An arginine on a helix of the target, the sulfurtransferase complex subunit TusB from unclassified Nitrospirota, lay where both chains of an antibody Fv met it. Beside it ran a hydrophobic patch extending onto neighbouring strands. All structures and effects on binding described here came from a prediction model, not from laboratory tests.

Target sequence: MRKVLYILSKGPAPLSDVLLPKEASPGKDISFLLIQDAVSLEQVPGAQTYALVDDVRARNVRTRFPTVSYRDMLRMIFDADAVIAL

Starting design: VH: QVQLVQSGAEVKETGESLNISCKVSGNSSIFLIISWVRQMPGNGLEWMGRILIYFSVTNYRPSFQGHVTISADKSTSTAYLQWRSLKASDTAMYYCARDFLDSSLEGGVDAGFGIWGQGTMVTVSS VL: EIVMTQSPLTLPVTPGAPASISCRSSQSLLDKYGYNFLDWYLQKPGQSPQLLIYLVSKRFSGVPDRFSGSGSGTDFTLKISRVEAEDVGVYYCMQNDDGFDFGQGTRLEIK

Predicted starting complex, target first:
């Protein structure tokens, strides 16, 4: 199983205009990490989405996604087979 | 051996923009994390924010969010601290520092600032 | 944001005597894996800060063994078993569990 991590940093720009993976990608374990302005996003394609807690707090926003610490983020990046920053 | 070399001292006026740099030289890892630390005259140390250079992952102390921009050029292993409009209260010494990753611990543990730049003095007159 | 409180703020020490600096955090620095993320730094006059101790008690490379750290949770201590002239400067504790917050500093002076 190939682990792919997408890091999204930009705010409410339409994600539908970005070529993001669909859940029907056999053999891939896809996760999204929301950082910076992207922590305000409400809709992200895919089941495994996380927000960096530091950026959620800094922007005083509520997120429906589970939050991760900076150290958790570093572990996610270390464990990924590919990291794609958008 | 790894060194952090900062750009030179700056004398500016209120309202001007500024970009100061921190170049990493020597044996670099892809986990190159650079923090910026402020020291106002006669005061202690204050963390401003950091960047994981090769992935462009940043986070800021809330009080600095929106007031400074931290960025990097990964082709030159250089981090930047940038103001769009300086204030007199920005007068300070600015250090960059590299996170120490203790790889002998499970999963590697980010364990503080092991290497520091020499500092960049920024003076903003009004 | 975690408030880090050091005491004393100024510490005059006779050469060769021991010194002790206290650091208290506004919340526990113990993470879910059992690590306390507390560092100690020294800023000598006219120099950049330098790391002395990380993870409460681990000495950074090149730091003499007269420096030791202890504590857990919210209460931490840096000890210098025999103060030398080169130890003069400002000592800072720093938490790195949730962001980074420095204490206000302790100025160690020889007298």
């Amino acid at each position: 199983m190939r682990k792919v991590l997408y890091i999204l940093s930009k705010g409410p720009a339409p994600l539908s205009d970005v070529l993001l993976p669909k859940e029907a990608s056999p053999g891939k374990d896809i996760s999204f990490l929301l950082i910076q302005d992207a922590v305000s996003l409400e809709q992200v394609p895919g089941a495994q989405t996380y927000a960096l807690v530091d950026d959620v707090r800094a922007r005083n926003v509520r997120t429906r996604f589970p939050t991760v610490s900076y150290r958790d983020m570093l572990r996610m990046i270390f464990d990924a087979d590919a990291v794609i920053a958008l | 051996q790894v060194q952090l070399v900062q750009s030179g001292a700056e004398v500016k006026e209120t309202g001007e923009s500024l970009n100061i740099s921190c170049k990493v030289s020597g044996n670099s890892s892809i986990f190159l994390i650079i923090s910026w630390v402020r020291q106002m005259p006669g005061n202690g140390l204050e963390w401003m924010g950091r960047i994981l250079i090769y992935f462009s992952v940043t986070n800021y102390r809330p009080s600095f969010q929106g007031h400074v921009t931290i960025s990097a050029d990964k082709s030159t292993s250089t981090a930047y601290l940038q103001w769009r409009s300086l204030k007199a209260s920005d007068t300070a010494m600015y250090y960059c520092a590299r996170d120490f990753l203790d790889s002998s611990l499970e999963g590697g543990v980010d364990a503080g600032f092991g290497i520091w730049g020499q500092g960049t003095m920024v003076t903003v007159s009004s | 944001e975690i408030v880090m409180t050091q005491s004393p703020l100024t510490l005059p020490v006779t050469p060769g005597a021991p010194a002790s600096i206290s650091c208290r955090s506004s919340q526990s620095l113990l993470d879910k894996y059992g690590y306390n993320f507390l560092d100690w730094y020294l800023q000598k006059p006219g120099q950049s800060p330098q790391l002395l101790i990380y993870l409460v008690s681990k000495r950074f490379s090149g730091v003499p063994d007269r420096f030791s750290g202890s504590g857990s949770g919210t209460d931490f201590t840096l000890k210098i078993s025999r103060v030398e002239a080169e130890d003069v400067g400002v000592y800072y504790c720093m938490q790195n569990d949730d962001g980074f917050d420095f204490g206000q500093g302790t100025r160690l002076e020889i007298k």

Numbering is sequential along each chain rather than following an antibody scheme. Binder residues are labelled heavy or light, and the rest belong to the target. That arginine, Arg71, contacted heavy Asp110, light Phe37 and light Asn96, while heavy CDR1 and CDR2 covered the hydrophobic patch.

## Variant 1

Asparagine went in place of heavy Leu52, which grazed Tyr70, Leu74 and Ile77; glycine in place of heavy Val57, which packed against Ile7, Ile35 and Met73; and arginine in place of light Phe37, which lay against Arg71. Predicted binding was weaker, and no reliable pose emerged. Lost hydrophobic surface or repulsion from Arg71 could each have contributed.

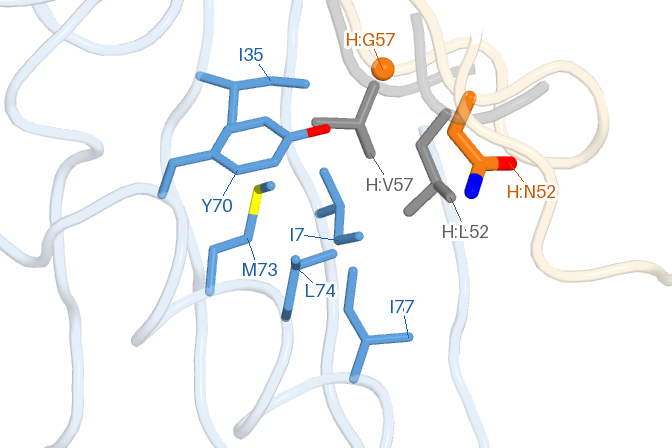
Glycine in place of heavy Val57 and asparagine in place of heavy Leu52, overlaid on the earlier pose near Ile7, Ile35 and Leu74, with old side chains gray, new ones orange and target residues blue. Each close-up shows one of several predicted models, with close polar atoms joined by dashes; the text follows the consensus of the predictions, so the two can differ.

## Variant 2

The only edit was methionine in place of heavy Gly107, which had no stable contact. This was a poorer predicted binder, with an uncertain placement. The contacts offered no explanation.

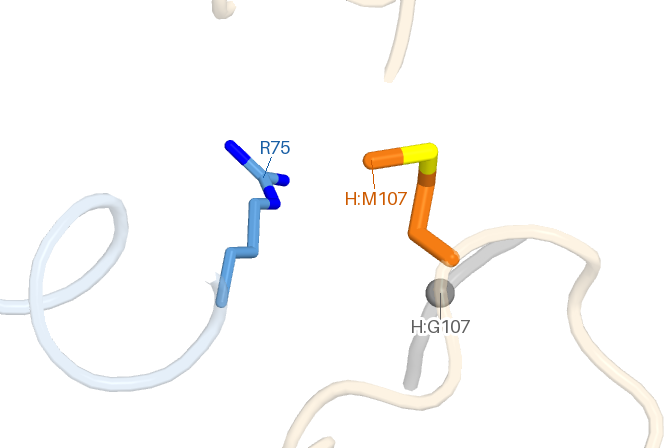
Methionine in place of heavy Gly107, with Arg75.

## Variant 3

Phenylalanine was tried in place of heavy Val57, the CDR2 residue against Ile7, Ile35 and Met73. Predicted binding was far stronger, and this became the working design. The ring kept Ile7 and Ile35 but left Met73, and heavy Pro62 lost Ala58. The gain probably came from filling the hydrophobic space by the isoleucines more completely.

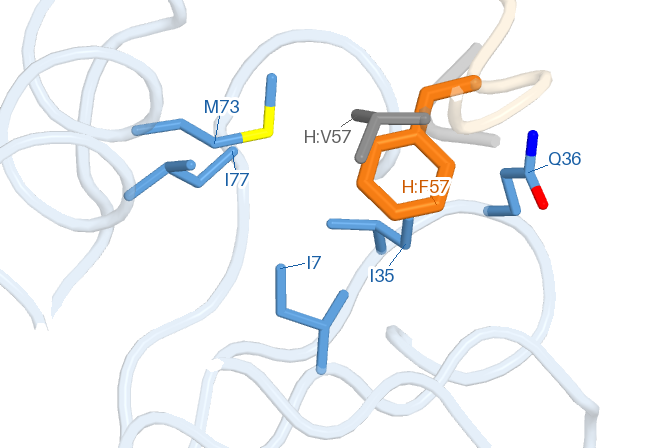
Phenylalanine in place of heavy Val57, with Ile7, Ile35 and Met73.

## Variant 4

Glutamine went in place of heavy Thr58, then just brushing Gln36 and Asp55, and in place of light Asn96, which made two kinds of hydrogen bond to Arg71, backbone and side-chain. Tyrosine went in place of light Asp97, at the fringe of Arg71. The result was a poorer predicted binder. Light Gln96 kept only the backbone bond, light Tyr97 gained one to Arg71, and heavy Asp110 left Leu74. The longer amide may have fitted the arginine less well.

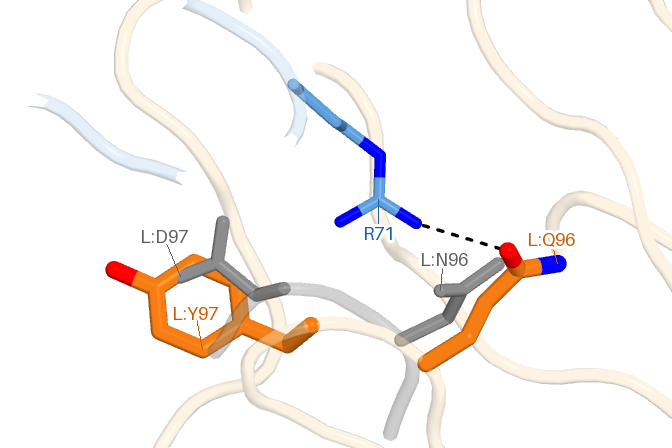
Glutamine in place of light Asn96 and tyrosine in place of light Asp97, with Arg71.

## Variant 5

This variant carried isoleucine in place of heavy Phe57, on Ile7 and Ile35; proline in place of heavy Asp110, now salt-bridged to Arg71 and resting on Leu74; and serine in place of light Asn96, Arg71's hydrogen-bond partner. Predicted binding weakened. Heavy Ile57 regained Met73, but heavy Pro110 and light Ser96 held Arg71 only through backbone bonds, and heavy Asn59 lost Tyr70. A looser grip on the arginine and the missing ring were both plausible causes.

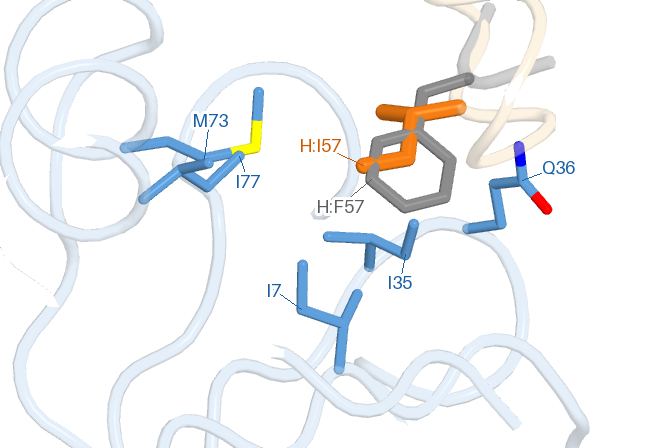
Isoleucine in place of heavy Phe57, with Ile7, Ile35 and Met73.

## Variant 6

Valine went in place of light Phe37, whose ring lay against Arg71. Predicted binding was much weaker, with no dependable pose. An aromatic face can stack on a guanidinium group, which a short aliphatic side chain presumably could not imitate.

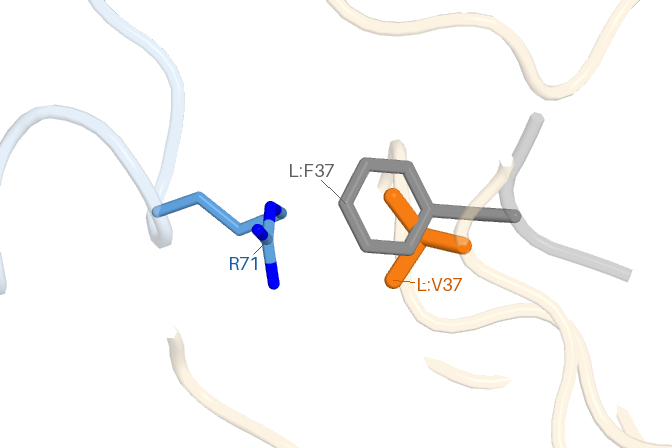
Valine in place of light Phe37, with Arg71.

## Variant 7

The heavy chain received tyrosine in place of Leu101, which had no lasting contact, and alanine in place of Asp110, on Arg71 and Leu74. The light chain received asparagine in place of Tyr33, on Arg75, and glutamate in place of Asp98, which paired with Arg57 close to the like-charged Asp54. This was a far poorer predicted binder and could not be placed confidently. Losing the Arg71 salt bridge may have been part of the cost.

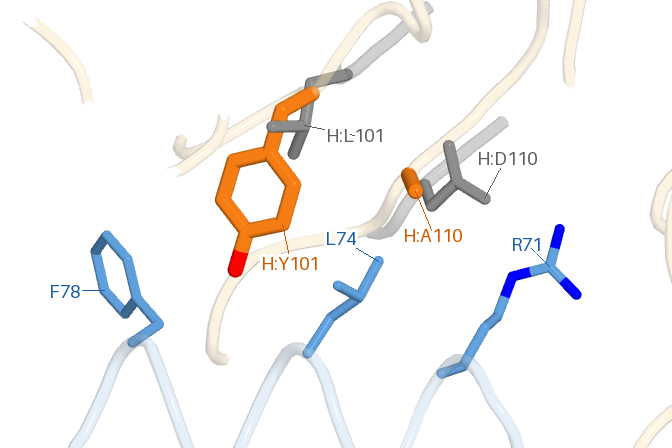
Alanine in place of heavy Asp110 and tyrosine in place of heavy Leu101, with Arg71, Leu74 and Phe78.

## Variant 8

Tyrosine in place of heavy Asn59, which rested on Tyr70, came with arginine in place of light Lys32, the salt-bridge partner of Asp72, and glutamate in place of light Phe37, on Arg71. Predicted binding was far weaker and the pose unresolved. An opposite charge did not appear to substitute for the ring, though the other edits clouded that reading.

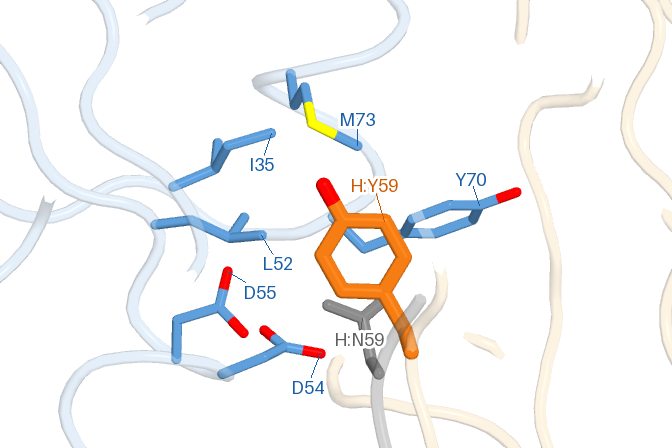
Tyrosine in place of heavy Asn59, with Asp54, Asp55 and Tyr70.

## Variant 9

Leucine alone went in place of light Phe37, against Arg71. It made a much poorer predicted binder, again without a trustworthy pose. Together with valine, this suggested that the arginine needed a flat aromatic partner, not merely a hydrophobic one.

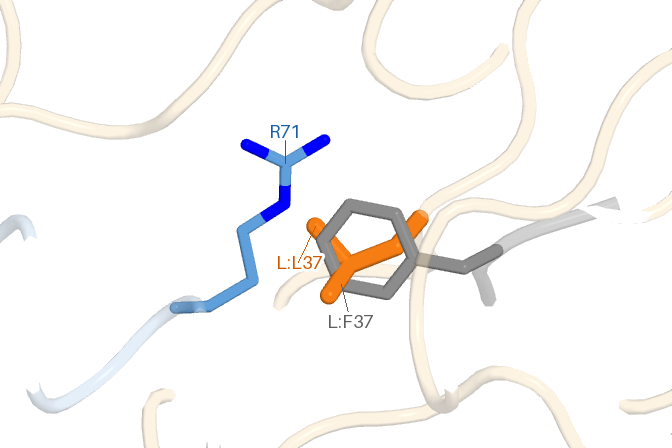
Leucine in place of light Phe37, with Arg71.

## Variant 10

The heavy chain took asparagine in place of Phe57, on Ile7 and Ile35; aspartate in place of Asn59, on Tyr70; and glutamate in place of Asp110, on Arg71 and Leu74. Predicted binding became far weaker, and no clear pose remained. An amide probably suited the isoleucines badly, and heavy Asp59 may have been repelled by Asp54.

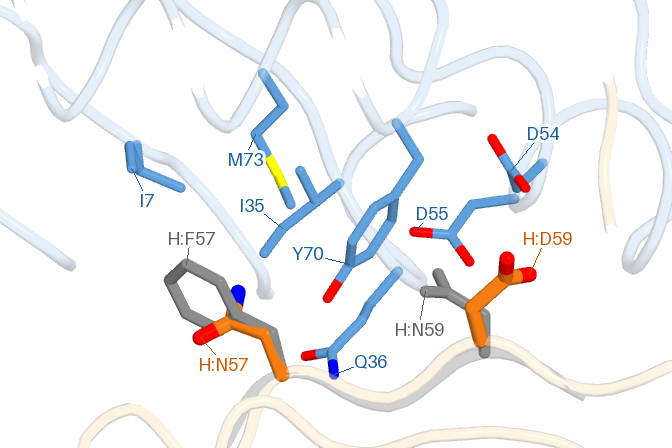
Asparagine in place of heavy Phe57 and aspartate in place of heavy Asn59, overlaid on the earlier pose near Ile7, Ile35, Asp54 and Tyr70.

## Variant 11

Proline in place of heavy Asp110, which touched Arg71 and Leu74, was now tested by itself. Predicted binding was weaker. The proline kept Leu74 and heavy Val109 settled against Arg71, but the salt bridge vanished and heavy Phe31 lost Phe78. The new packing apparently did not repay those losses.

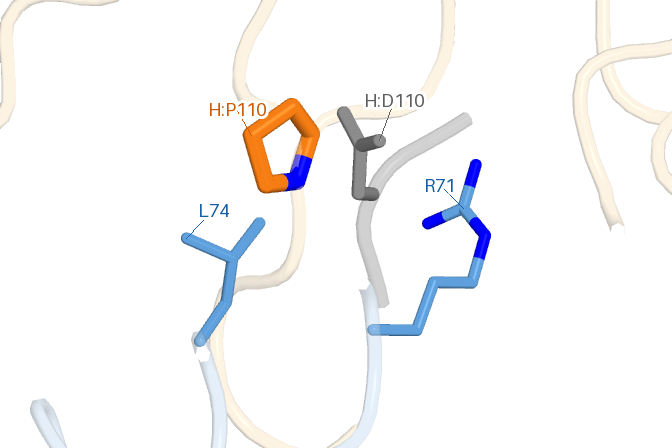
Proline in place of heavy Asp110, with Arg71 and Leu74.

## Variant 12

The heavy-chain edits were leucine in place of Ile33, on Leu74; glycine in place of Glu106, which skimmed Arg75; and isoleucine in place of Asp110, on Arg71 and Leu74. A poorer predicted binder resulted. Heavy Leu33 added Tyr70, heavy Gly106 stayed marginal, and heavy Ile110 kept Leu74 with a backbone bond to Arg71. Removing two acids beside the target's arginines was a possible cause.

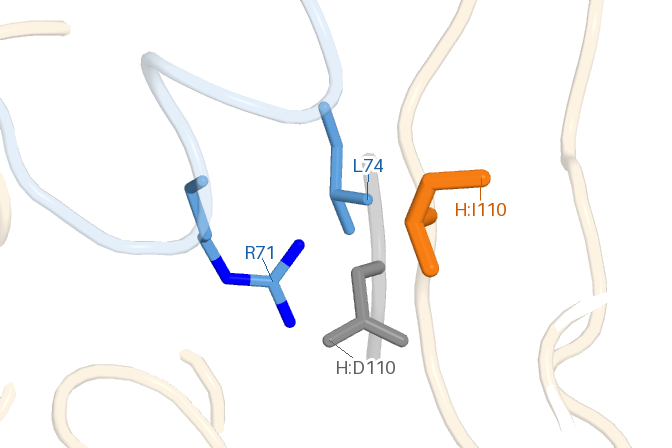
Isoleucine in place of heavy Asp110, with Arg71 and Leu74.

## Variant 13

Leucine went in place of heavy Phe31, which packed against Ile77 and Phe78, with serine in place of heavy Gly108 and valine in place of heavy Ala111, neither steadily touching the target. Predicted binding was stronger, and all three edits entered the working design. Heavy Leu31 kept the same partners, the other two stayed clear, heavy Leu52 gained Leu74 and heavy Asp110 lost it. These small shifts did not readily explain the gain.

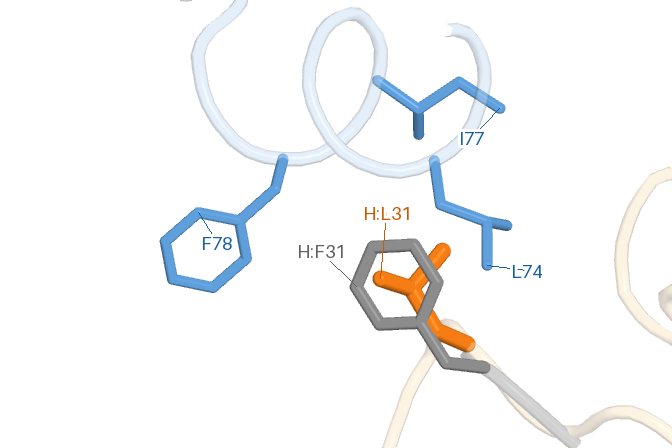
Leucine in place of heavy Phe31, with Leu74, Ile77 and Phe78.

## Variant 14

The heavy chain received leucine in place of Phe55, on Ile77 and Val83; isoleucine in place of Ser56, at the edge of Gln36; and aspartate in place of Val109, which brushed Arg71 and Arg75. This was a far poorer predicted binder, lacking a credible pose. Leucine may have been too small to span Ile77 and Val83, but that edit was not isolated.

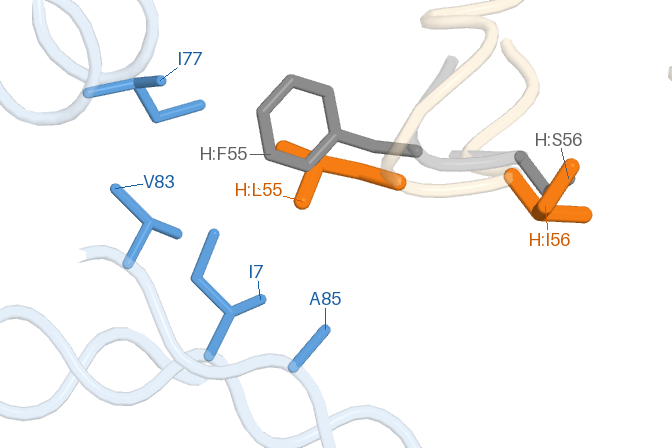
Leucine in place of heavy Phe55 and isoleucine in place of heavy Ser56, with Ile7, Ile77 and Val83.

## Variant 15

Histidine went in place of heavy Leu101 and methionine in place of heavy Gly107, both without steady contacts. Threonine went in place of light Tyr33, on Arg75, and glutamate in place of light Asp97, which grazed Arg71. The variant was a better predicted binder and became the working design. Heavy Met107 reached Phe78 and heavy Ser108 met Arg75, from which light Thr33 had largely withdrawn. Heavy His101 stayed clear, light Glu97 remained peripheral, and heavy Leu52 lost Leu74. The same methionine had weakened predicted binding in variant 2, so any benefit probably depended on its new surroundings.

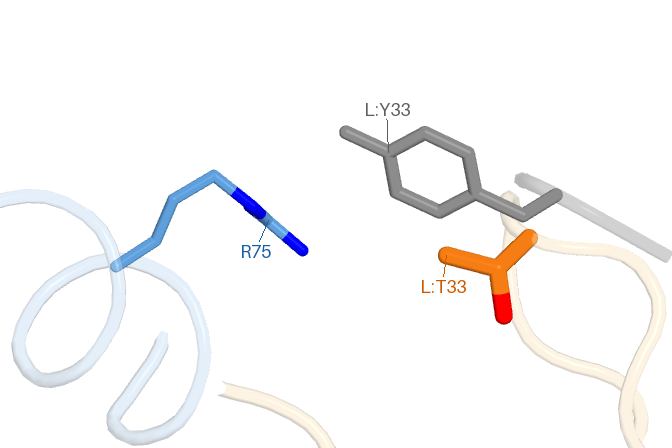
Threonine in place of light Tyr33, with Arg75.

## Variant 16

Leucine went in place of heavy Ile33, on Tyr70 and Leu74, and of heavy Phe55, on Ile77 and Val83. Glutamate went in place of heavy Asp110, by now only skimming Arg71 and Leu74, and tryptophan in place of light Asp98, paired with Arg57. Predicted binding was much weaker. Heavy Leu33 kept its partners, heavy Glu110 made a backbone bond to Arg71, and heavy Leu31 gained packing on Phe78. However, heavy Leu55 lost Val83, the Arg57 salt bridge disappeared, and heavy Thr58, Met107 and Ser108 let go of Gln36, Phe78 and Arg75 respectively. These scattered losses probably added up.

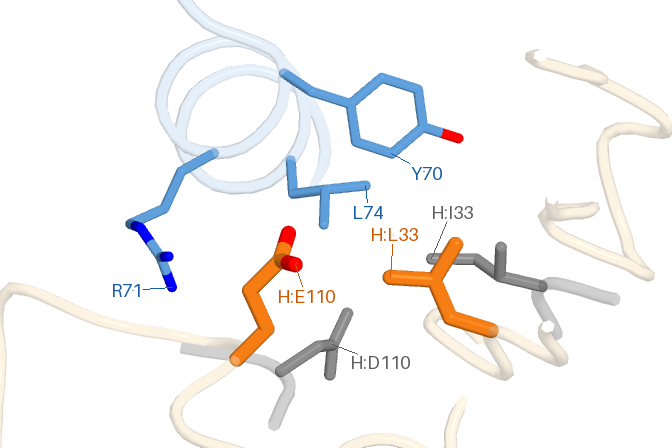
Leucine in place of heavy Ile33 and glutamate in place of heavy Asp110, with Tyr70, Arg71 and Leu74.

## Variant 17

The heavy chain took phenylalanine in place of Ile33, on Tyr70 and Leu74; aspartate in place of Arg50, which paired with Asp54 and lay on Tyr70; glycine in place of Ser56, near Gln36; and methionine in place of Phe57, on Ile7, Ile35 and now Ala85. The outcome was a far poorer predicted binder with no settled pose. Charge reversal opposite Asp54 was a likely contributor.

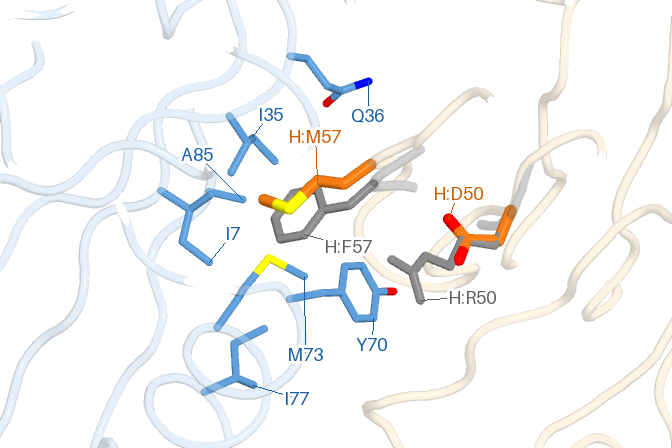
Methionine in place of heavy Phe57 and aspartate in place of heavy Arg50, overlaid on the earlier pose near Ile7, Ile35 and Tyr70.

## What the target wanted

The best design was variant 15, which included the edits of variants 3 and 13. It was a far better predicted binder than the start, with a moderately confident interface.

Final design: VH: QVQLVQSGAEVKETGESLNISCKVSGNSSILLIISWVRQMPGNGLEWMGRILIYFSFTNYRPSFQGHVTISADKSTSTAYLQWRSLKASDTAMYYCARDFHDSSLEMSVDVGFGIWGQGTMVTVSS VL: EIVMTQSPLTLPVTPGAPASISCRSSQSLLDKTGYNFLDWYLQKPGQSPQLLIYLVSKRFSGVPDRFSGSGSGTDFTLKISRVEAEDVGVYYCMQNEDGFDFGQGTRLEIK

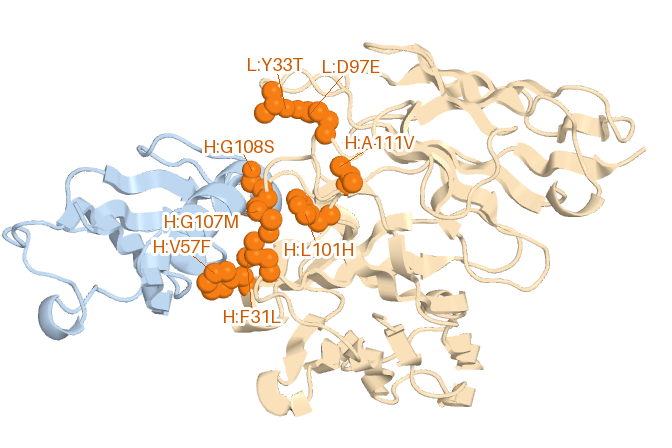
The whole final complex, with the target pale blue, the binder pale orange and side chains that differ from the start as orange spheres.

The predictions most clearly favored two aromatic rings: heavy Phe57 against Ile7, Ile35 and Ala85, and light Phe37 against Arg71. Less directly, they favored hydrophobic cover from heavy Phe55 on Ile77 and Val83, heavy Ile33 on Tyr70 and Leu74 and, in the right context, heavy Met107 on Phe78.

Around that core, the favored design matched charges, with heavy Arg50 to Asp54, light Lys32 to Asp72 and light Asp98 to Arg57. Small polar residues completed the fit: heavy Thr58 at Gln36, heavy Asn59 at Tyr70, heavy Ser108 at Leu74 and Arg75, and light Asn96 at Arg71.

The predictions argued against aliphatic replacements for light Phe37 and against proline at heavy 110, where no variant lacking the aspartate improved, although its contact eventually faded. On the weaker evidence of combined edits, they also disfavored shrinking heavy Phe55 or Phe57 and placing new acids near Asp54.